# Fitting a minibinder to UTP--glucose-1-phosphate uridylyltransferase

Our target was UTP--glucose-1-phosphate uridylyltransferase, the enzyme that makes UDP-glucose. The site ran along one of its β-strands and took in the neighbouring helices and loops.

The target sequence was: MAAINTKVKKAVIPVAGLGTRMLPATKAIPKEMLPLVDKPLIQYVVNECIAAGITEIVLVTHSSKNSIENHFDTSFELEAMLEKRVKRQLLDEVQSICPPHVTIMQVRQGLAKGLGHAVLCAHPVVGDEPVAVILPDVILDEYESDLSQDNLAEMIRRFDETGHSQIMVEPVADVTAYGVVDCKGVELAPGESVPMVGVVEKPKADVAPSNLAIVGRYVLSADIWPLLAKTPPGAGDEIQLTDAIDMLIEKETVEAYHMKGKSHDCGNKLGYMQAFVEYGIRHNTLGTEFKAWLEEEMGIKK

The starting design was this 75-residue minibinder: STFYVEGRVLRILYMKDDEEYEGEYTDPDLVIVDILHEDLIISVIKKAGETKGIFVGNDVVLEIANGKTKVTLKQ

Structure prediction before any mutation:
Amino acid sequence: MAAINTKVKKAVIPVAGLGTRMLPATKAIPKEMLPLVDKPLIQYVVNECIAAGITEIVLVTHSSKNSIENHFDTSFELEAMLEKRVKRQLLDEVQSICPPHVTIMQVRQGLAKGLGHAVLCAHPVVGDEPVAVILPDVILDEYESDLSQDNLAEMIRRFDETGHSQIMVEPVADVTAYGVVDCKGVELAPGESVPMVGVVEKPKADVAPSNLAIVGRYVLSADIWPLLAKTPPGAGDEIQLTDAIDMLIEKETVEAYHMKGKSHDCGNKLGYMQAFVEYGIRHNTLGTEFKAWLEEEMGIKK
Amino acid sequence: STFYVEGRVLRILYMKDDEEYEGEYTDPDLVIVDILHEDLIISVIKKAGETKGIFVGNDVVLEIANGKTKVTLKQ
Repeated sequence: MAAINTKVKKAVIPVAGLGTRMLPATKAIPKEMLPLVDKPLIQYVVNECIAAGITEIVLVTHSSKNSIENHFDTSFELEAMLEKRVKRQLLDEVQSICPPHVTIMQVRQGLAKGLGHAVLCAHPVVGDEPVAVILPDVILDEYESDLSQDNLAEMIRRFDETGHSQIMVEPVADVTAYGVVDCKGVELAPGESVPMVGVVEKPKADVAPSNLAIVGRYVLSADIWPLLAKTPPGAGDEIQLTDAIDMLIEKETVEAYHMKGKSHDCGNKLGYMQAFVEYGIRHNTLGTEFKAWLEEEMGIKK
Repeated sequence: STFYVEGRVLRILYMKDDEEYEGEYTDPDLVIVDILHEDLIISVIKKAGETKGIFVGNDVVLEIANGKTKVTLKQ
């Protein structure tokens, strides 16, 4: 088979910092390590990257410690040690599923300064190259699309063909919670991409430019790096990736890509619960029995 | 392409059966090297033997290419 020779071989996955938990805190597990049936969420995202041809994955984390109580508390040393151990376990878990031609690196920074800052922290190990950015709290449903051909993989191919950065979007009912793209009223079907002219963060419903919300998947040209470096802090004193993308749009064509299939927002409890059920009933060895049990419990089928 | 990052080794951790050792350990499952580059800590995973001659405090070059990393002393 012919080797895929793509321009985008590197991915940045910003990992949410651990919430600080004092002993006896039992929730010192990063949300990306929560299982979805039989694999942690991070494994689904890493598998997506690998299927798309990515060979270098950079996990970006930050320190979560930052409190006045640190100077009073012998548990501070223990909490710091537990945080380091959990972050190393994440790196080890991800490495264990990678084939030999894929490497994982972790970049650790101080306090979080926004998504744009987290991406910029990966610049020293990515270099001045195009990059995929993948937010790990959104899982693209592998039963509703082909990870090797659709979505991230297709965005990378489209970037190779056109040189245009690709921003994944999907229609949403409530635009006020998302970054919403402006495509000048052009309608998109799944798998299509069109030039966009801007992004509006959390617009009011009556002035939103579309119903197309960004789904945390980006394929960005190398020109994003100097733009990130000069992006000033925005809302919440955070550096926003979308602000850098707005500057990129002024310099070159950036396309909105309509997602194929379905996404799961595992960044909230209901979305995680729903994704767990949907993956459970379609699981290749457990799904039939789990579905039958669920239908009996719900009184739906006999 | 090959990309190079200069830094200083902060830590070399030898992992065996989910336990970590900071001193060299015979037959580890994996080795984690923490490299300070400016204000960032870059962590890479190496196999046993791939860190031969590399010690905490050394100035190193991290080479990144073709889905692999290599850590060598800065000369």

Nothing here was measured; structures and binding effects alike were computational predictions. Each candidate carried one swap and was compared with the current lead, the best design up to that point.

## Ile42→Glu

We assessed Ile42→Glu, and the binder was predicted to fall far short of the starting design. Ile42, on the binder's third strand, had rested against the target's Val125. With glutamate there, the binder could not be placed reliably, so its new contacts were unknown. The likely problem was the cost of burying a charge against a hydrophobic surface.

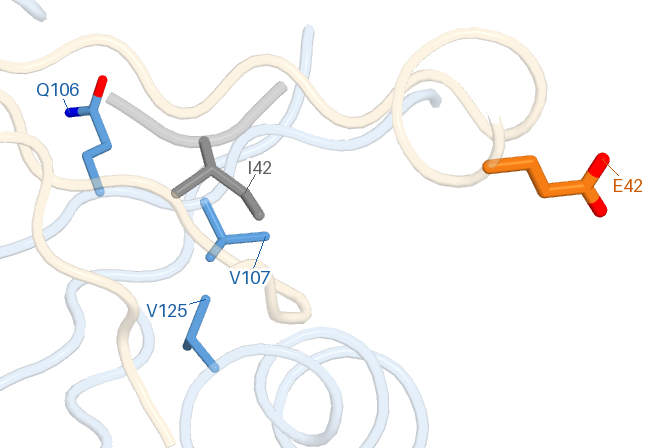
Ile42→Glu is laid onto the earlier design's pose, with the old side chain gray, the new one orange and the target's Gln106, Val107 and Val125 blue. Here and below, any dashes link polar atoms that lie close in one sampled model; the text follows the consensus of the predictions, so the two can differ.

## Leu13→Phe

Next came the binder carrying Leu13→Phe, which roughly matched the current lead in predicted binding. Leucine, on the first strand, had only grazed the target's Arg88, whereas phenylalanine lay against it. The fuller contact brought no clear benefit, and leucine stayed.

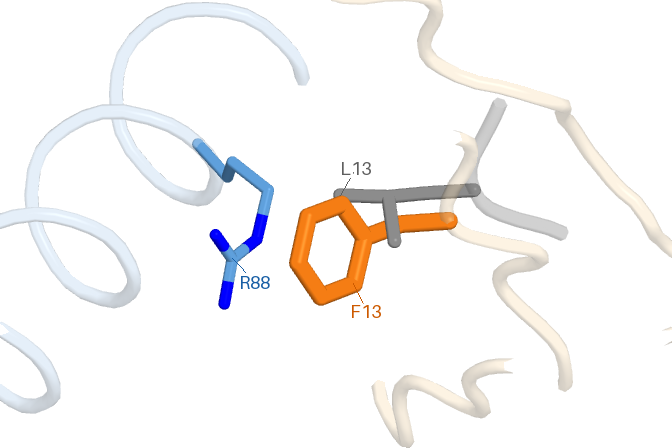
Leu13→Phe appears beside the target's Arg88.

## Leu40→Pro

Leu40→Pro weakened predicted binding. On the third strand, leucine had nestled among the target's Val107, Gln109, Cys121 and Pro124, while the proline candidate gave no trustworthy arrangement of the complex. Proline has less reach and suits strands poorly, so it may have disturbed both packing and backbone.

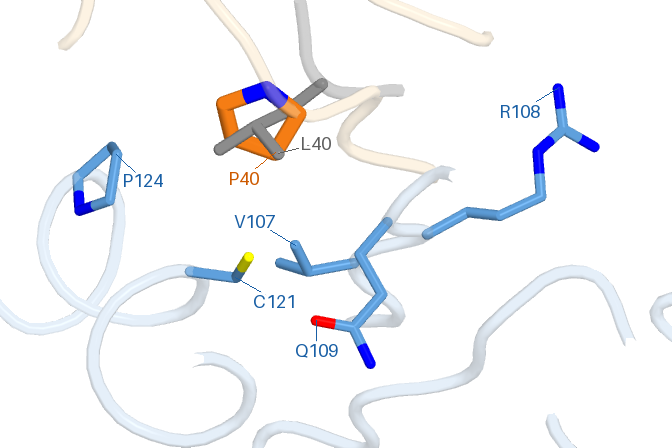
Leu40→Pro is shown with the target's Val107, Gln109, Cys121 and Pro124.

## Ser43→Asn

With Ser43→Asn, the binder was predicted to underperform the current lead. This third-strand serine had made a backbone-to-backbone hydrogen bond with the target's Gln106, and after the swap the binder's placement was uncertain. Asparagine has the same backbone groups, so perhaps its larger side chain or weaker preference for strands upset the pairing.

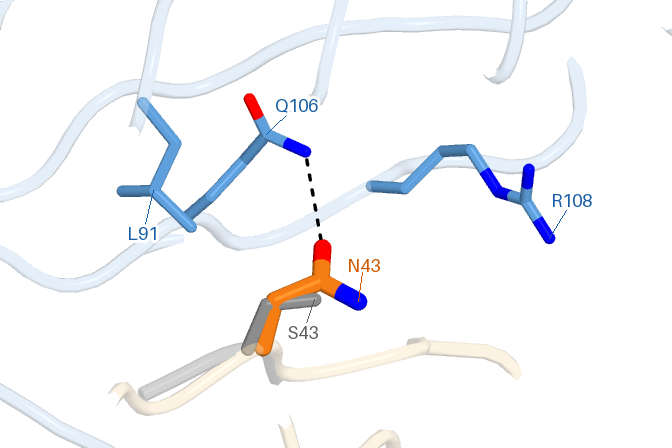
Ser43→Asn is shown with the target's Leu91, Gln106 and Arg108.

## Thr69→Asn

The candidate carrying Thr69→Asn was expected to bind about as well as the current lead. On the fifth strand, threonine's packing against the target's Met105 gave way to a hydrogen bond from asparagine to the target's Thr103. It looked like an even trade, and threonine remained.

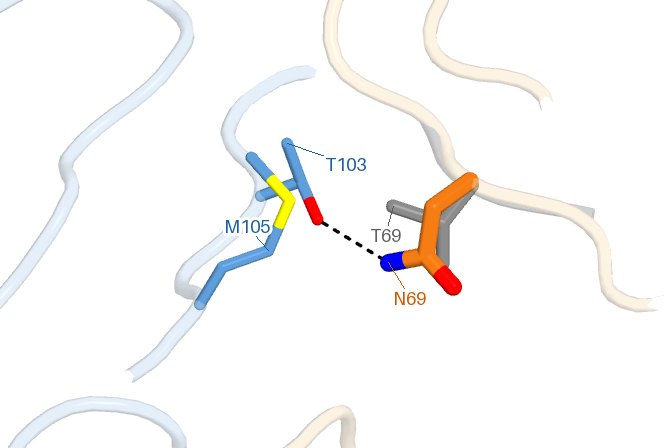
Thr69→Asn appears near the target's Thr103 and Met105.

## Ile45→Ser

Ile45→Ser had little effect on predicted binding and was not kept. This third-strand isoleucine had touched the target's Leu91 and Gln95, but the smaller serine reached only Gln95. Meanwhile the binder's Leu30 met the target's Asp92, possibly offsetting the loss.

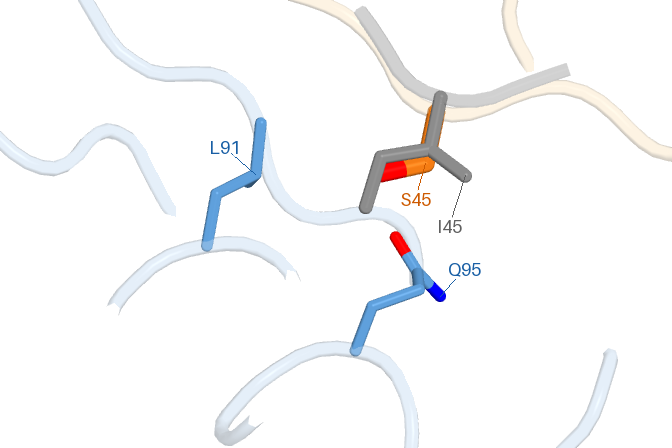
Ile45→Ser is shown with the target's Leu91 and Gln95.

## Arg11→Glu

We assessed Arg11→Glu, and the binder was predicted to outperform the current lead. On the first strand, arginine had held a positive charge near the target's Lys84 and Arg108, both also positive. Glutamate instead formed salt bridges with the target's Lys84 and Arg88. Turning repulsion into attraction probably explained the gain, and this candidate became the current lead.

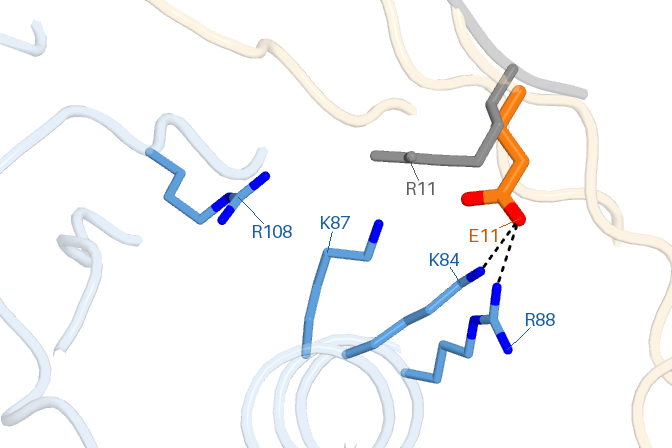
Arg11→Glu appears with the target's Lys84, Lys87, Arg88 and Arg108.

## Leu13→Met

The binder carrying Leu13→Met came out about level with the new lead in computed binding. In that lead, Leu13 lay against the target's Arg88, and methionine did the same. One hydrophobic side chain seemed to stand in for another, and the swap was left behind.

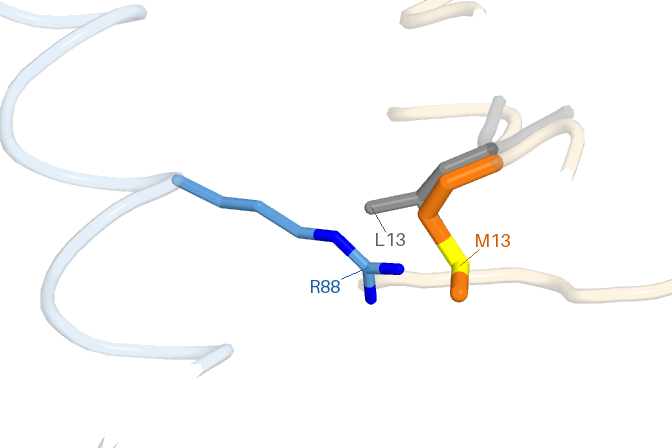
Leu13→Met is shown beside the target's Arg88.

## Phe3→Val

Phe3→Val greatly improved predicted binding. Phenylalanine, early in the first strand, had spread across the target's Pro124, Val125 and Gly127, whereas valine touched just Val125. But contacts appeared elsewhere: the backbone of the binder's Ser1 hydrogen-bonded to the target's Glu129, and the binder's Val5 and Met15 met the target's Val125 and Asp92, respectively.

The bulky ring may have kept the binder from settling, while compact, strand-friendly valine let other residues engage. This candidate, carrying both Glu11 and Val3, became the current lead.

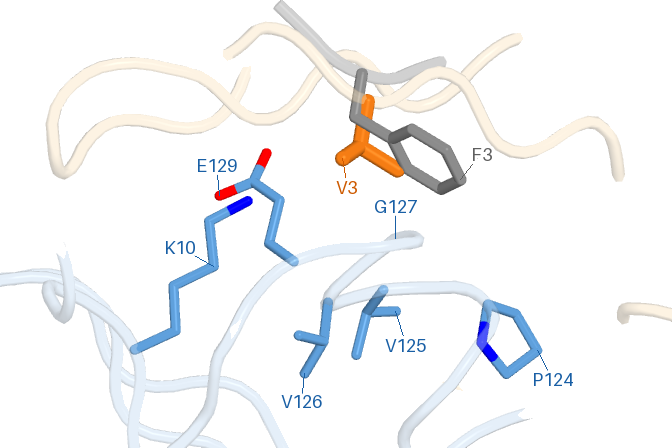
Phe3→Val is shown with the target's Pro124, Val125, Gly127 and Glu129.

## Val3→Ala

With Val3→Ala, the binder was predicted to perform much like the current lead. Where valine had pressed on the target's Val125, alanine only brushed it and Pro124. The binder's Val5 picked up contact with that proline, while its Gly67 lost a backbone hydrogen bond to the target's Thr103. These shifts apparently balanced, and valine stayed.

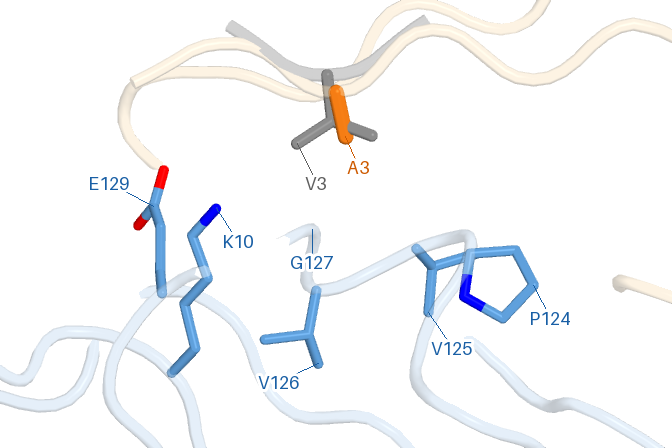
Val3→Ala appears near the target's Pro124 and Val125.

## Val3→Gln

The candidate carrying Val3→Gln roughly matched the current lead in modelled binding. Glutamine exchanged valine's contact with the target's Val125 for packing against Val126 and Gly127 and a hydrogen bond to Glu129. The backbone of the binder's Ser1 also bonded to the target's Lys10. A longer side chain seemed acceptable when its polar tip found a partner, but the lead was unchanged.

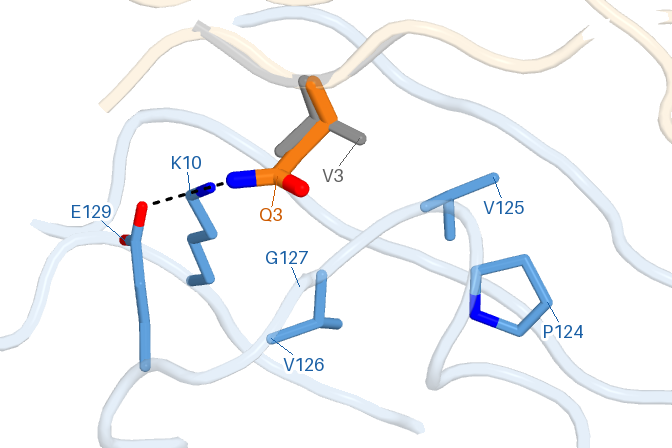
Val3→Gln is shown with the target's Lys10, Val125, Val126, Gly127 and Glu129.

## Leu13→Glu

Leu13→Glu left predicted binding essentially unchanged. Glutamate kept leucine's contact with the target's Arg88 and added salt bridges to Lys84 and Lys87, while the binder's Met15 reached the target's Gln95. The cost of drawing charges away from water may have cancelled the added attraction. The swap was not carried forward.

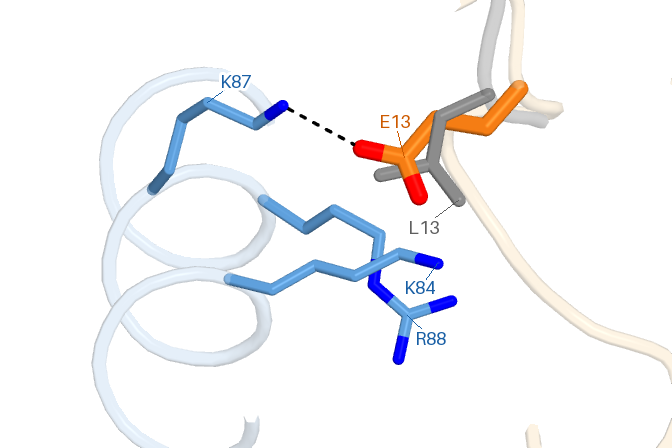
Leu13→Glu appears with the target's Lys84, Lys87 and Arg88.

## Val3→Leu

We assessed Val3→Leu, and the binder was predicted to underperform the current lead. Leucine kept valine's contact with the target's Val125 and extended to Val126 and Gly127. Yet the binder's Ser1, Val5 and Met15 lost the very contacts that had arrived with valine. As with phenylalanine, hydrophobic bulk seemed to buy local packing at the expense of the wider fit.

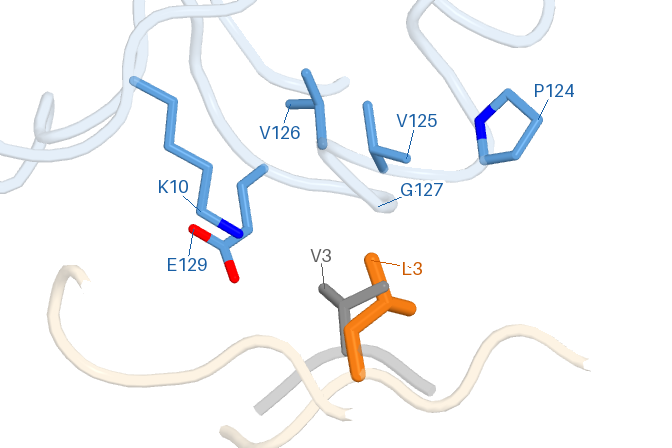
Val3→Leu is shown with the target's Val125, Val126, Gly127 and Glu129.

## Glu50→Asp

The binder carrying Glu50→Asp was expected to bind much like the current lead. Neither residue made lasting contact with the target from this binder loop, so shortening the side chain while keeping its charge presumably mattered little. Glutamate remained.

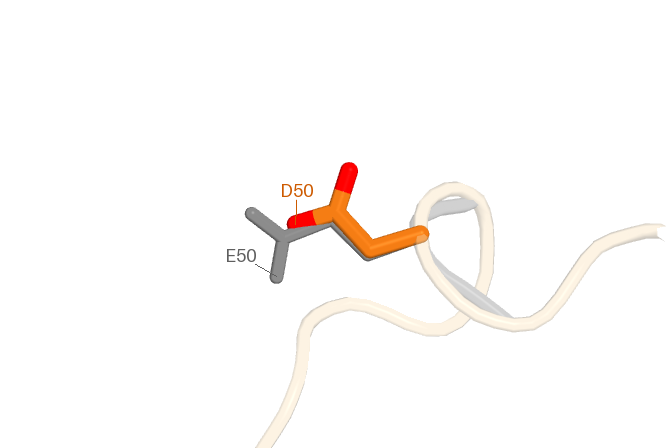
Glu50→Asp is shown with no target residue close enough to be drawn.

## Leu40→Glu

Leu40→Glu weakened computed binding. Glutamate still touched the target's Val107 and Cys121 but gave up leucine's contacts with Gln109 and Pro124, and the binder's Met15 parted from the target's Asp92. Taken with the proline result, this suggested that the largely nonpolar patch needed leucine's hydrophobic reach.

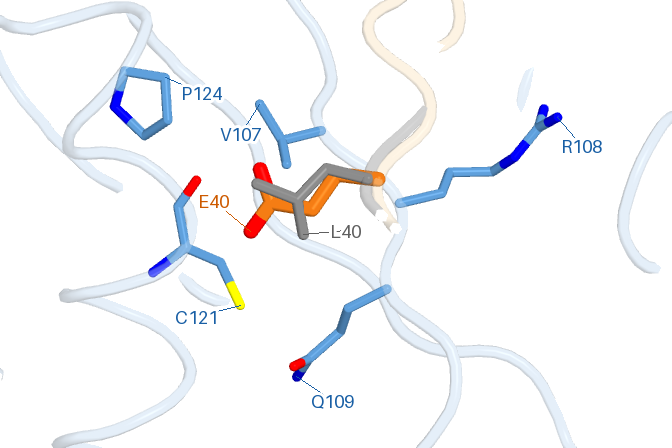
Leu40→Glu appears among the target's Val107, Gln109, Cys121 and Pro124.

## His37→Ile

With His37→Ile, the binder was predicted to fall behind the current lead. Histidine, on the second strand, had leaned on the target's Pro124, while isoleucine found no consistent partner. A flat ring can sit well against proline, and the branched replacement may have been unable to copy that fit.

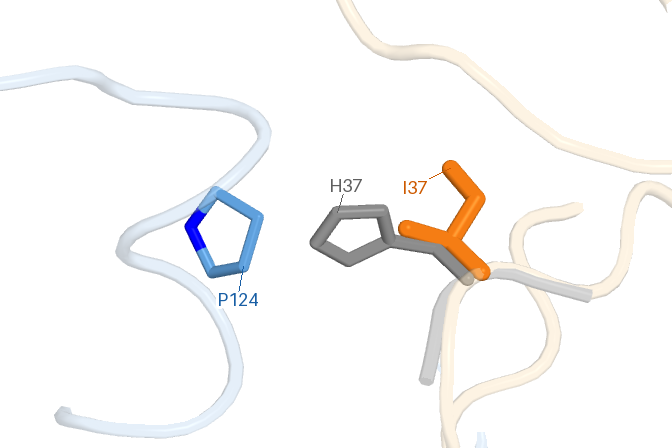
His37→Ile is shown beside the target's Pro124.

## Ile41→Tyr

The candidate carrying Ile41→Tyr was about equal to the current lead in predicted binding. At this third-strand position, both residues lay against the target's Arg108 and shared a backbone hydrogen bond with it. The binder's Asp39 gained packing and a hydrogen bond with the target's Gln109, and the binder's Ile42 met the target's Val107. The contacts did not explain why these additions brought no gain, and isoleucine stayed.

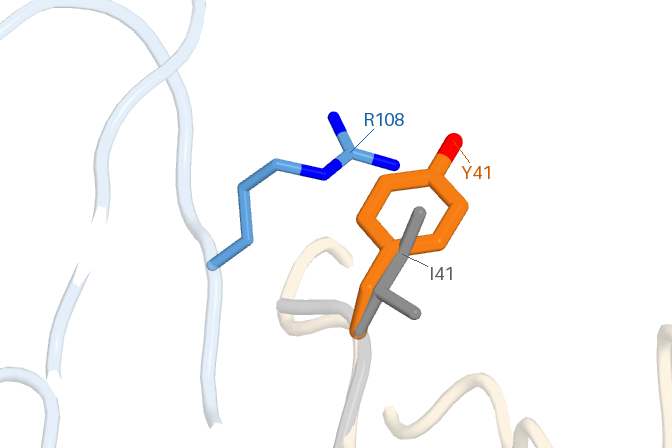
Ile41→Tyr appears beside the target's Arg108.

## Arg11→Glu and Phe3→Val together

The best design overall carried Arg11→Glu and Phe3→Val. It was predicted to bind far better than the start, and its interface was modelled with confidence.

Its sequence was: STVYVEGRVLEILYMKDDEEYEGEYTDPDLVIVDILHEDLIISVIKKAGETKGIFVGNDVVLEIANGKTKVTLKQ

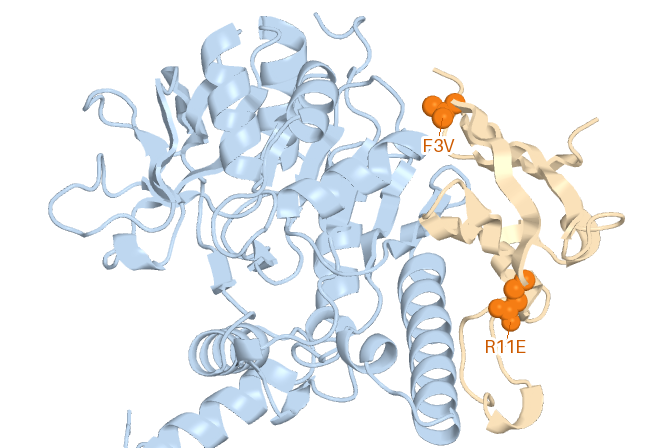
The whole complex shows the target in pale blue and the binder in pale orange, with the side chains from Arg11→Glu and Phe3→Val as orange spheres.

So what did this target want? The predictions favored a binder whose third strand paired with the target's, through backbone hydrogen bonds from Ile41 and Ser43 to the target's Arg108 and Gln106. Beside that pairing, they favored the binder's hydrophobic Leu40 and Ile42 and the ring of its His37. The binder's Val44 and Ile64 covered the target's Met105, though neither was varied.

On the binder's first strand, the predictions favored a negative charge at position 11, facing the target's Lys84, its salt-bridge partner in the best design. Position 3 suited compact valine, with alanine or polar glutamine doing about as well. Binder positions 13, 41, 45, 50 and 69 tolerated the swaps tried, and extra contacts alone did not guarantee a gain.

The choices to avoid in the binder, by these predictions, were glutamate at 40 or 42, proline at 40, asparagine at 43, isoleucine at 37, arginine at 11 and a bulky hydrophobic side chain at 3.